Reading a Designed Minibinder Against a Nucleotidyltransferase Domain

The target is a nucleotidyltransferase domain-containing protein from the PVC group of bacteria, and the sequence may be one domain of it. The binder is a minibinder of 69 residues.

Target sequence: MSGARTVERRRAPQLARRYARALRAELAGQVRLITLYGSRARGDAHAGSDYDFLVVLDSPTQKERETVMATGAQLLLETDQLCTALVYSPEQWEQVQQSPLGWNILREGVEL

Starting design: NEISKIYKLIFKKWKESKDPKKLSELIYSILIYLFRQNKDSAKEVFEIFKEKGLASDEVIDSFEDKLEQ

The predicted pose of the binder on its target:
Amino acid sequence: MSGARTVERRRAPQLARRYARALRAELAGQVRLITLYGSRARGDAHAGSDYDFLVVLDSPTQKERETVMATGAQLLLETDQLCTALVYSPEQWEQVQQSPLGWNILREGVEL
Amino acid sequence: NEISKIYKLIFKKWKESKDPKKLSELIYSILIYLFRQNKDSAKEVFEIFKEKGLASDEVIDSFEDKLEQ
């Protein structure tokens, strides 16, 4: 039986899926969640709109934060598209969920 | 060349963003990416960013600290 199935990630823009794959390749099992939010997730972006990401890592270190920074810079140089990220621990993400930012991400976010 | 492409992208994004913190984060992210590829190339680009006024004091302090570790 062909096991190919449509997954939720196929709704996300191709660049966002590429960003998430790159982060998971570099950070492996440290990634708890990657979510696209903002205009690119809502579908009301213009051509110059940034790609805004939430990235939740287990106990993020400075080296891991730098990995996220470098991944975004690499994609910018390859594609001319700016990928920016908010990097949180699970505890920090729980706290942010009590704020307007967290409400927007929960409401409009596209999980990757 | 590679450096010329970097300038073009920074200028384009600088025109689109009015937030100097976003610009500083972008500059630092580019320097970190280059550093991972080749430390000497990152140093060269860093000196050019300083000369052109693209690196904020925070970026300069942070990246100089990284270079000295």

How does the starting design sit? It lays helices 1 and 2 across a target helix running from Glu66 to Leu77 and the loop just after it, Asp80 to Leu82. In the middle, binder Tyr33 packs on target Ala70, Ala73, Gln74 and Leu77, while binder Leu9 and Leu26 both reach Leu76. Around this greasy center sit charges: binder Lys22 pairs with target Asp50, Arg36 with Glu26, and Lys66, on helix 4, with Glu66. Binder Lys5 hydrogen-bonds to the backbone of Leu77, and Lys13 packs on Leu82. One feature looks awkward: binder Glu16 lies close to target Asp50, negative beside negative.

The structures here are predicted, and the binding outcomes are computed from them rather than measured, so whether any design really binds is unknown. Each trial edits the best design so far, called the parent.

1. Trial 1 changes two binder residues, Lys13 on helix 1 to proline and Ser29 on helix 2 to aspartate. True or false: relative to the parent, K13P + S29D is predicted to favor binding to the target.
Result: False; the pair is predicted to disfavor binding, and the parent stays. Lys13 had packed on target Leu82, and Pro13 makes no steady contact. Asp29 still packs on Met69, as Ser29 did. Binder Lys12 and Lys18 gain salt bridges to Asp80 and Asp50, but Lys5 loses its hydrogen bond to the backbone of Leu77. Proline tends to disturb a helix, which may be part of the cost, though the trial cannot separate the two edits.

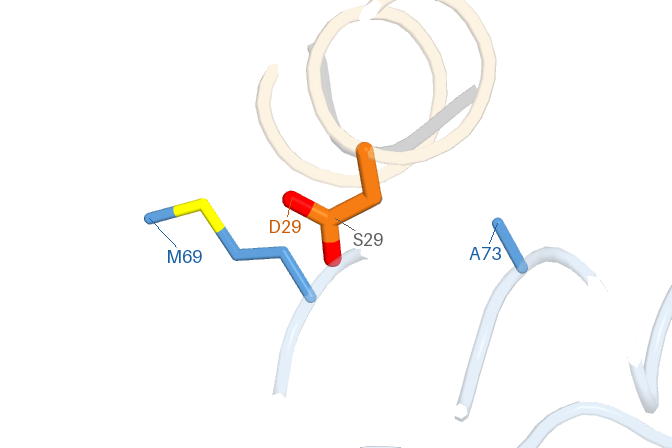
S29D on the binder, with the old side chain in gray, the new one in orange, and target Met69 and Ala73 in blue. In every panel, a dashed line is a polar contact in that particular model; the text goes by what most predictions agree on, which may be fewer bonds.

2. Trial 2 takes Lys13 to glutamate and Tyr33, on helix 2, to isoleucine. Is the K13E + Y33I variant predicted to bind the target more strongly?
Result: No, it is predicted to bind far more weakly, and the parent is kept. In the parent, Lys13 packs on target Leu82, and Tyr33 covers Ala70, Ala73, Gln74 and Leu77. The model finds no dependable placement for the edited binder, so its new contacts cannot be read. Isoleucine lacks tyrosine's large aromatic ring, and that loss may matter here, but K13E came along with it and the blame cannot be divided.

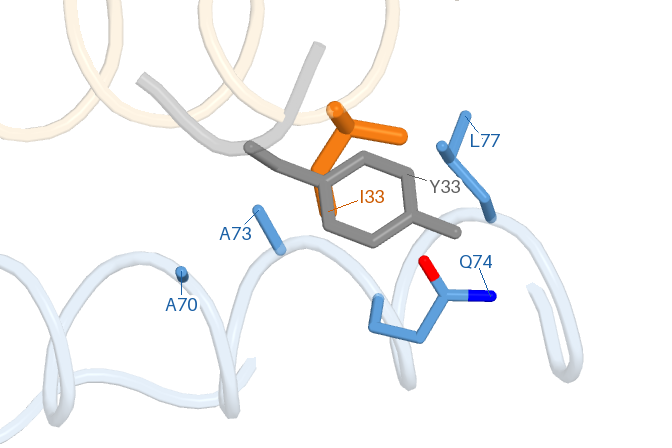
Y33I on the binder, beside target Ala70, Ala73, Gln74 and Leu77.

3. Trial 3 turns Glu16 on helix 1 into phenylalanine and Ile30 on helix 2 into asparagine. Weaker or stronger, by prediction: the binder with E16F + I30N?
Result: Far weaker, so the parent carries on. E16F removes the negative charge near target Asp50, which sounds like a repair. Ile30 had only light contact with Ala73 and Leu76. Once more the binder's placement is too uncertain for the new contacts to be trusted. One plausible inference is that polar asparagine suits this greasy neighborhood poorly, but the bulky new Phe16 could equally be involved.

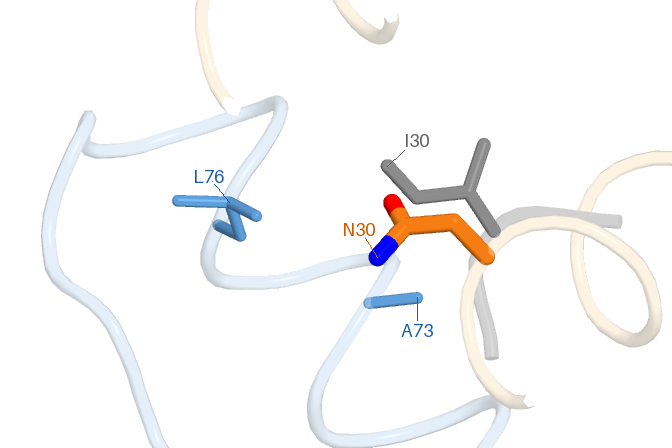
I30N on the binder, beside target Ala73 and Leu76.

4. Trial 4 makes a single edit near the start of helix 1, replacing the charged Lys5 with greasy leucine. Does K5L weaken the predicted interaction between the binder and the target?
Result: Yes, it is predicted to weaken the interaction, and the parent remains. Lys5 both packs on target Leu77 and hydrogen-bonds to its backbone; Leu5 only grazes that residue. Lys12 gains a salt bridge with Asp80, and the clash of charge between Glu16 and Asp50 eases, yet the prediction still falls. Leucine's side chain cannot form a hydrogen bond, which probably explains some of the loss.

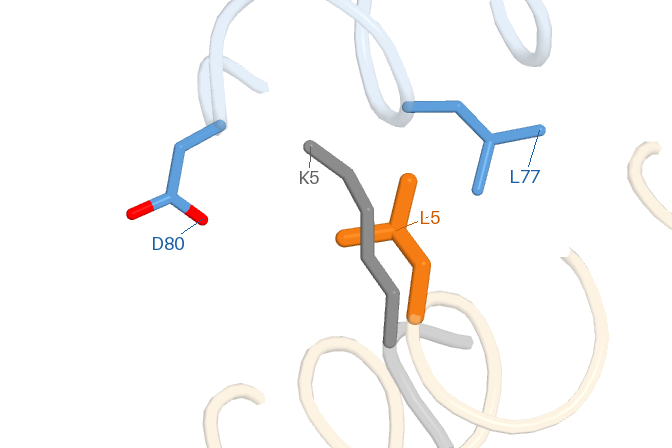
K5L on the binder, beside target Leu77 and Asp80.

5. Trial 5 exchanges Lys13 for arginine, keeping the positive charge, and Leu26 on helix 2 for its isomer isoleucine. True or false: relative to the parent, K13R + L26I is predicted to favor binding to the target.
Result: True; binding is predicted to improve, and both edits are carried forward in a new parent. Where Lys13 packed on target Leu82, Arg13 forms a salt bridge with Asp80 and a hydrogen bond to its backbone. Residue 26 moves its packing from Leu76 to Leu82. Lys12 also gains a salt bridge with Asp80, and Glu16 no longer sits close to Asp50. The added charge pairing is a likely source of the gain, but the two edits were not tested apart.

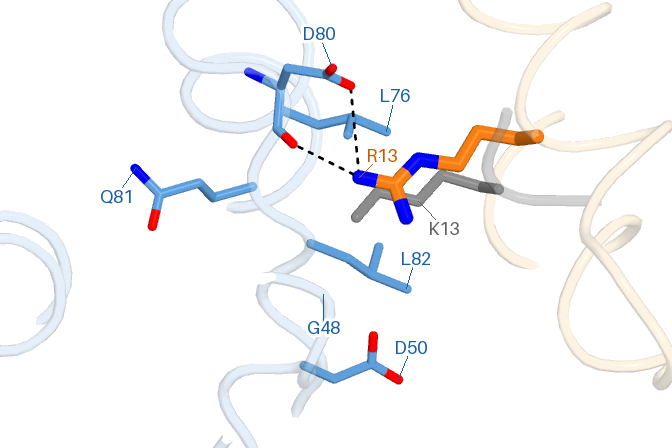
K13R on the binder, beside target Gly48, Asp50, Leu76, Asp80, Gln81 and Leu82.

6. Trial 6 reverses a charge on helix 4, where Asp61 becomes lysine. Is the D61K variant predicted to bind the target more strongly?
Result: No, it is predicted to be comparable, and the parent stays. Neither Asp61 nor Lys61 makes a steady contact with the target. With no partner in reach, even a full reversal of charge seems to have little to act on.

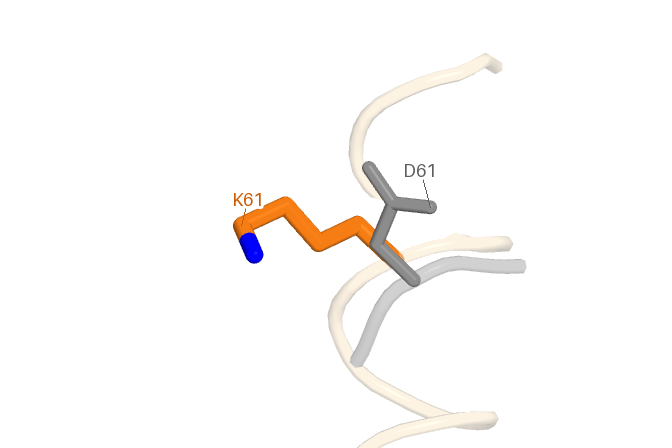
D61K on the binder, with no target residue close enough to be drawn.

7. Trial 7 edits both main helices conservatively: Lys12 becomes arginine and Ile32 becomes leucine. Weaker or stronger, by prediction: the binder with K12R + I32L?
Result: Neither; the prediction is about level, and the parent is unchanged. Arg12 keeps the salt bridge that Lys12 made with target Asp80. Leu32 still packs on Glu66 and adds Met69, while Tyr33 gives up its contact with Ala73. Each edit preserves the character of the side chain it replaces, which fits the flat result.

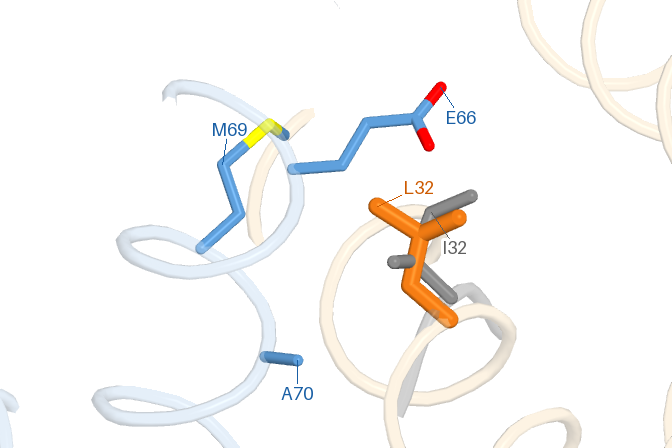
I32L on the binder, beside target Glu66, Met69 and Ala70.

8. Trial 8 places two edits on helix 2, Lys22 to proline and Ile30 to threonine. Does K22P + I30T weaken the predicted interaction between the binder and the target?
Result: Yes, it is predicted to weaken it greatly, and the parent is retained. Lys22 had a salt bridge with target Asp50; Pro22 has no steady contact. Thr30 touches Ala73 lightly and no longer reaches Leu76. There are new contacts, with Arg13 reaching the backbone of Gly48 and packing on Leu76, and Ser17 hydrogen-bonding to Asp50, but they do not rescue the prediction. Losing the positive charge at 22 is a reasonable suspect, with I30T as a possible accomplice.

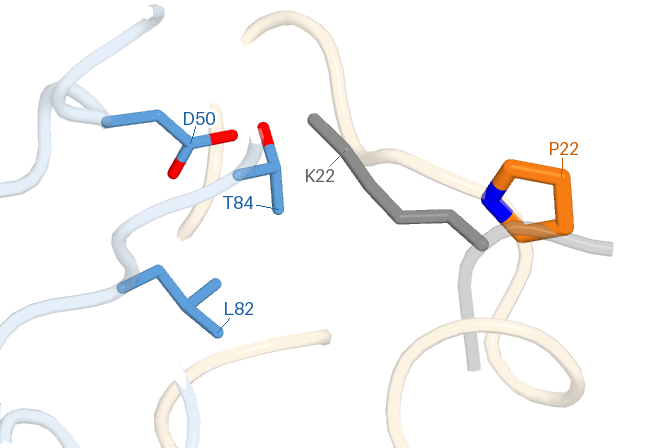
K22P on the binder, beside target Asp50, Leu82 and Thr84.

9. Trial 9 combines Lys12 to arginine with an edit on helix 3, where Glu51 becomes alanine. True or false: relative to the parent, K12R + E51A is predicted to favor binding to the target.
Result: False; binding is predicted to be essentially unaffected, and the parent stands. Arg12 holds the same salt bridge with target Asp80 that Lys12 held. Residue 51 has no steady target contact as glutamate or as alanine. One positive charge has replaced another, so little change is expected at position 12.

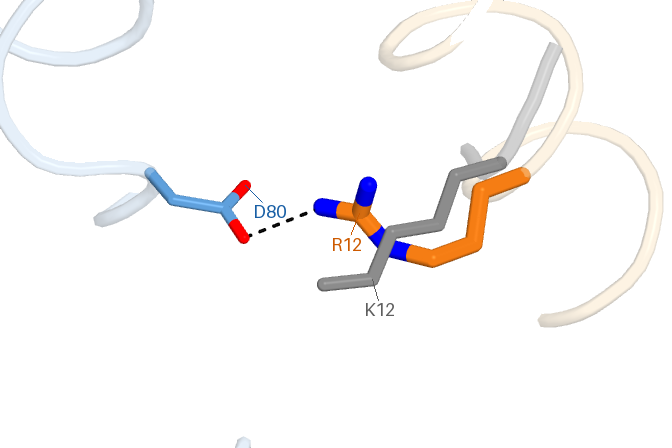
K12R on the binder, beside target Asp80.

10. Trial 10 returns to position 26 on helix 2 with one edit, isoleucine to methionine. Is the I26M variant predicted to bind the target more strongly?
Result: Yes, it is predicted to bind more strongly, and it becomes the parent. Ile26 packed on target Leu82 alone; Met26 packs on both Leu76 and Leu82. Elsewhere Lys22 now packs on Thr84, and Ile30 on Leu76. Methionine's longer greasy side chain probably helps it serve both leucines. Since this edit was made alone, the predicted gain belongs to it.

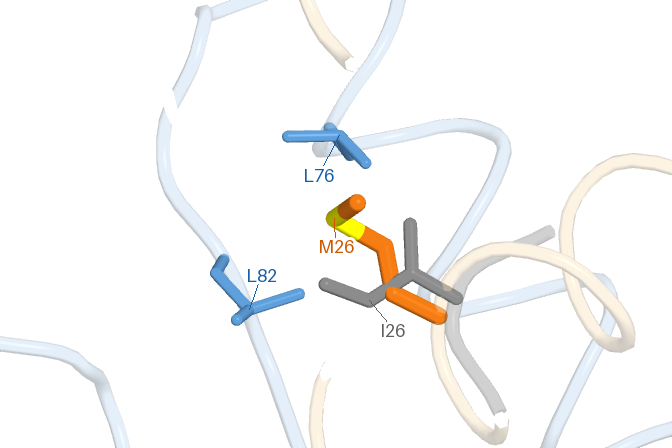
I26M on the binder, beside target Leu76 and Leu82.

11. Trial 11 tries Lys12 to arginine by itself, on helix 1 of the new parent. Weaker or stronger, by prediction: the binder with K12R?
Result: Neither; the two are predicted to be about equal, and the parent keeps lysine. The salt bridge with target Asp80 is present before and after. Lys66 loses a packing contact with Glu66, without a visible penalty. Either positive side chain appears to satisfy Asp80.

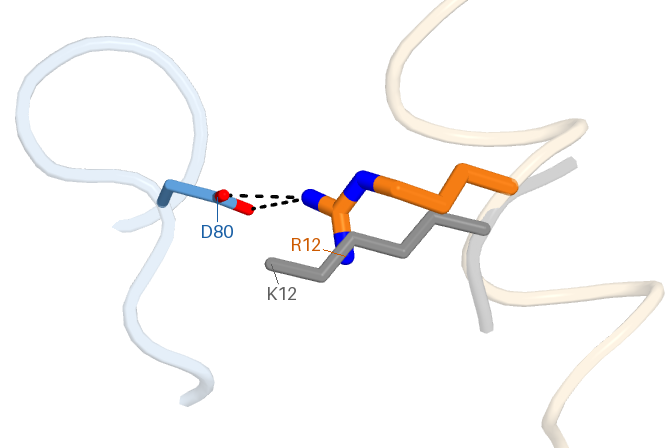
K12R on the binder in the newer parent, beside target Asp80.

12. Trial 12 does the same for position 32 on helix 2, testing isoleucine to leucine alone. Does I32L weaken the predicted interaction between the binder and the target?
Result: No, the interaction is predicted to be essentially unaffected, and the parent is not replaced. Ile32 packs on target Glu66; Leu32 packs on Glu66 and Met69. The additional contact brings no clear predicted benefit, a reminder that counting neighbors is not the same as gaining affinity. The two side chains are similar in size and greasiness, which may be why they are interchangeable.

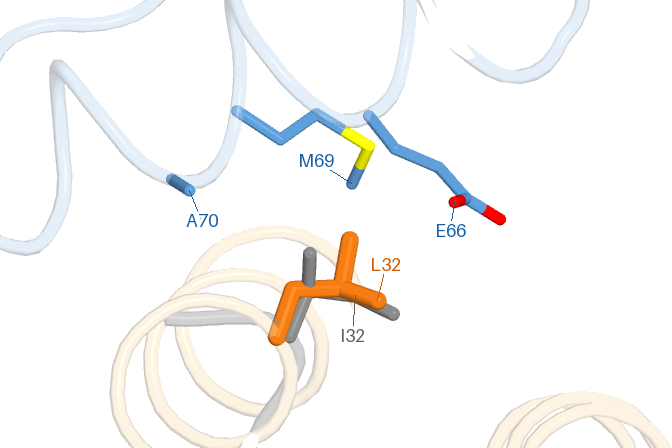
I32L on the binder in the newer parent, beside target Glu66, Met69 and Ala70.

13. Trial 13 repeats the charge reversal on helix 4, Asp61 to lysine, in the newer parent. True or false: relative to the parent, D61K is predicted to favor binding to the target.
Result: False; binding is predicted to be unaffected, and the parent continues. Residue 61 still has no steady target contact, whether acidic or basic. The improved interface has not brought this position into play, so its charge remains of little consequence.

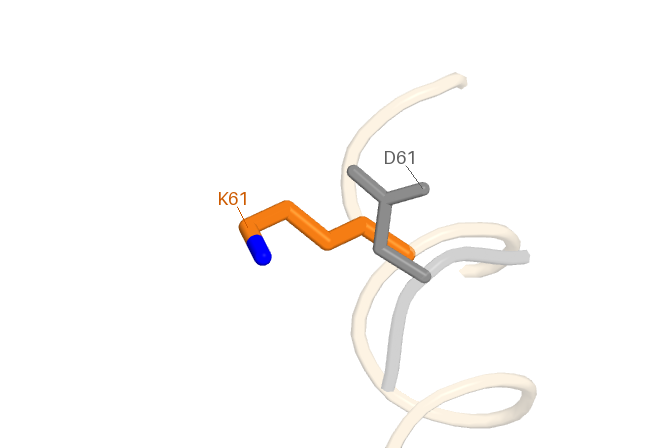
D61K on the binder in the newer parent, with no target residue close enough to be drawn.

14. Trial 14 pairs Lys12 to arginine with Glu25 to aspartate on helix 2, a shorter side chain of the same charge. Is the K12R + E25D variant predicted to bind the target more strongly?
Result: No, it is predicted to be comparable, and the parent holds. Arg12 again keeps the salt bridge with target Asp80. Residue 25 makes no steady contact in either form. Charge is conserved at both positions, in line with the unchanged prediction.

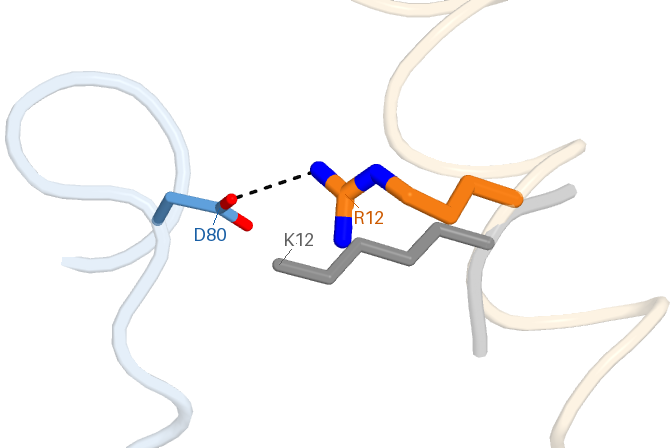
K12R on the binder, made together with E25D, beside target Asp80.

15. Trial 15 puts glutamine at two positions on helix 2, replacing Lys22 and Tyr28. Weaker or stronger, by prediction: the binder with K22Q + Y28Q?
Result: Far weaker, and the parent is kept. Lys22 had salt bridges with target Asp50 and Asp52 and packed on Thr84. Gln22 keeps only a hydrogen bond to Asp50 and packs on Leu82. Gln28 still packs on Met69, as Tyr28 did. Glutamine is neutral and cannot replace a salt bridge, which may account for much of the drop, although the part played by Y28Q is unresolved.

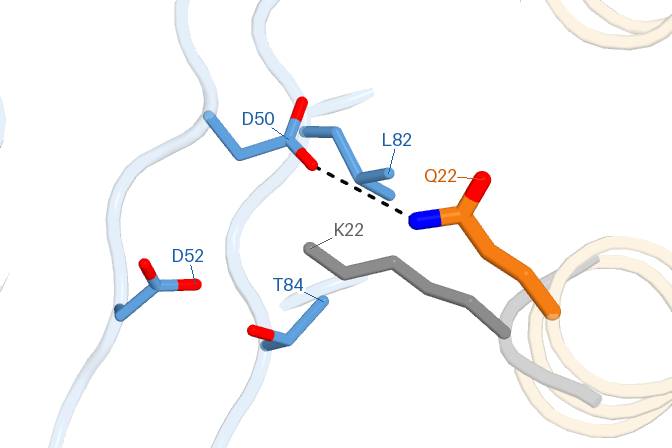
K22Q on the binder, beside target Asp50, Asp52, Leu82 and Thr84.

16. Trial 16 trims two greasy side chains, Ile30 on helix 2 to valine and Phe49 on helix 3 to leucine. Does I30V + F49L weaken the predicted interaction between the binder and the target?
Result: No, the interaction is predicted to tighten, and both edits enter the new parent. The contacts do not explain why. Ile30 packed on target Leu76, whereas Val30 only brushes Ala73, Leu76 and Leu77. Residue 49 has no steady target contact before or after. The source of the gain, and each edit's share in it, stay open.

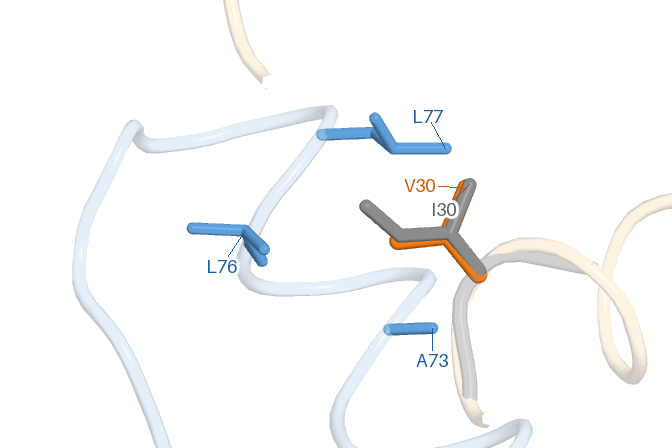
I30V on the binder, beside target Ala73, Leu76 and Leu77.

17. Trial 17 replaces Lys22 on helix 2 with tyrosine, as a single edit. True or false: relative to the parent, K22Y is predicted to favor binding to the target.
Result: False; it is predicted to disfavor binding strongly, and the parent remains. Lys22 had salt bridges with target Asp50 and Asp52 and packed on Leu82 and Thr84. Tyr22 makes no steady contact with any of them. Tyrosine carries no positive charge to pair with the two aspartates, a likely reason for the fall, and here no second edit shares the blame.

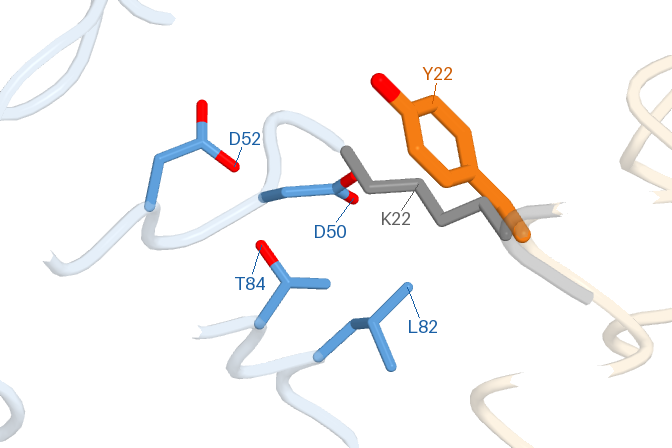
K22Y on the binder, beside target Asp50, Asp52, Leu82 and Thr84.

The best design overall is therefore the parent set in trial 16. Against the starting design it carries K13R + L26M + I30V + F49L, and it is predicted to bind far better.

Final design: NEISKIYKLIFKRWKESKDPKKLSEMIYSVLIYLFRQNKDSAKEVFEILKEKGLASDEVIDSFEDKLEQ

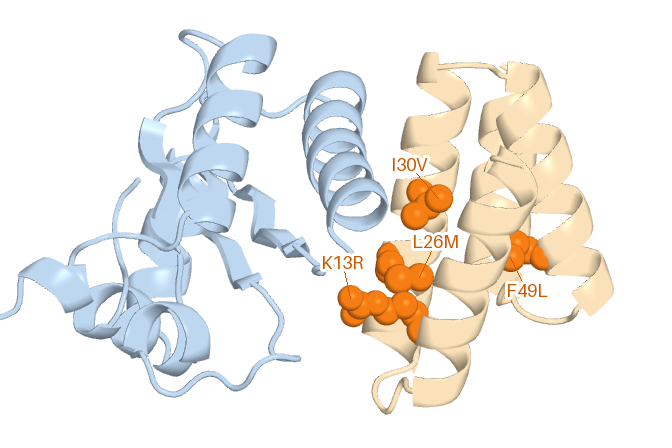
The whole final complex, with the target in pale blue, the binder in pale orange, and the side chains that differ from the start as orange spheres.

What does this target want from a binder? The predictions favor a greasy strip edged with positive charge. Position 22 is the clearest case: lysine there pairs with target Asp50 and Asp52, and proline, glutamine and tyrosine all accompany large predicted losses, tyrosine on its own. Near Asp80, position 12 accepts lysine or arginine equally. Position 13 looks best as arginine, while proline and glutamate there appear in weaker designs, though every edit at 13 had a companion.

In the greasy strip, position 26 favors methionine over isoleucine, spanning target Leu76 and Leu82. Position 30 seems to prefer a greasy side chain: valine came with a gain, asparagine and threonine with large losses, always alongside another edit. Tyr33 covers the middle of the target helix and is best left aromatic until its replacement is tested alone. Position 32 takes isoleucine or leucine.

Lys5 helped the starting design, but its contact with Leu77 is not a steady part of the final interface, so its value there is uncertain. Arg36 and Lys66 pair with target Glu26 and Glu66 and were never edited; keeping them is prudent rather than proven. Position 61, out of the target's reach, tolerates a reversed charge.

What should be avoided, then? Chiefly, giving up the positive charge that faces Asp50 and Asp52, and, more tentatively, placing polar side chains at position 30 or proline within the helices that touch the target.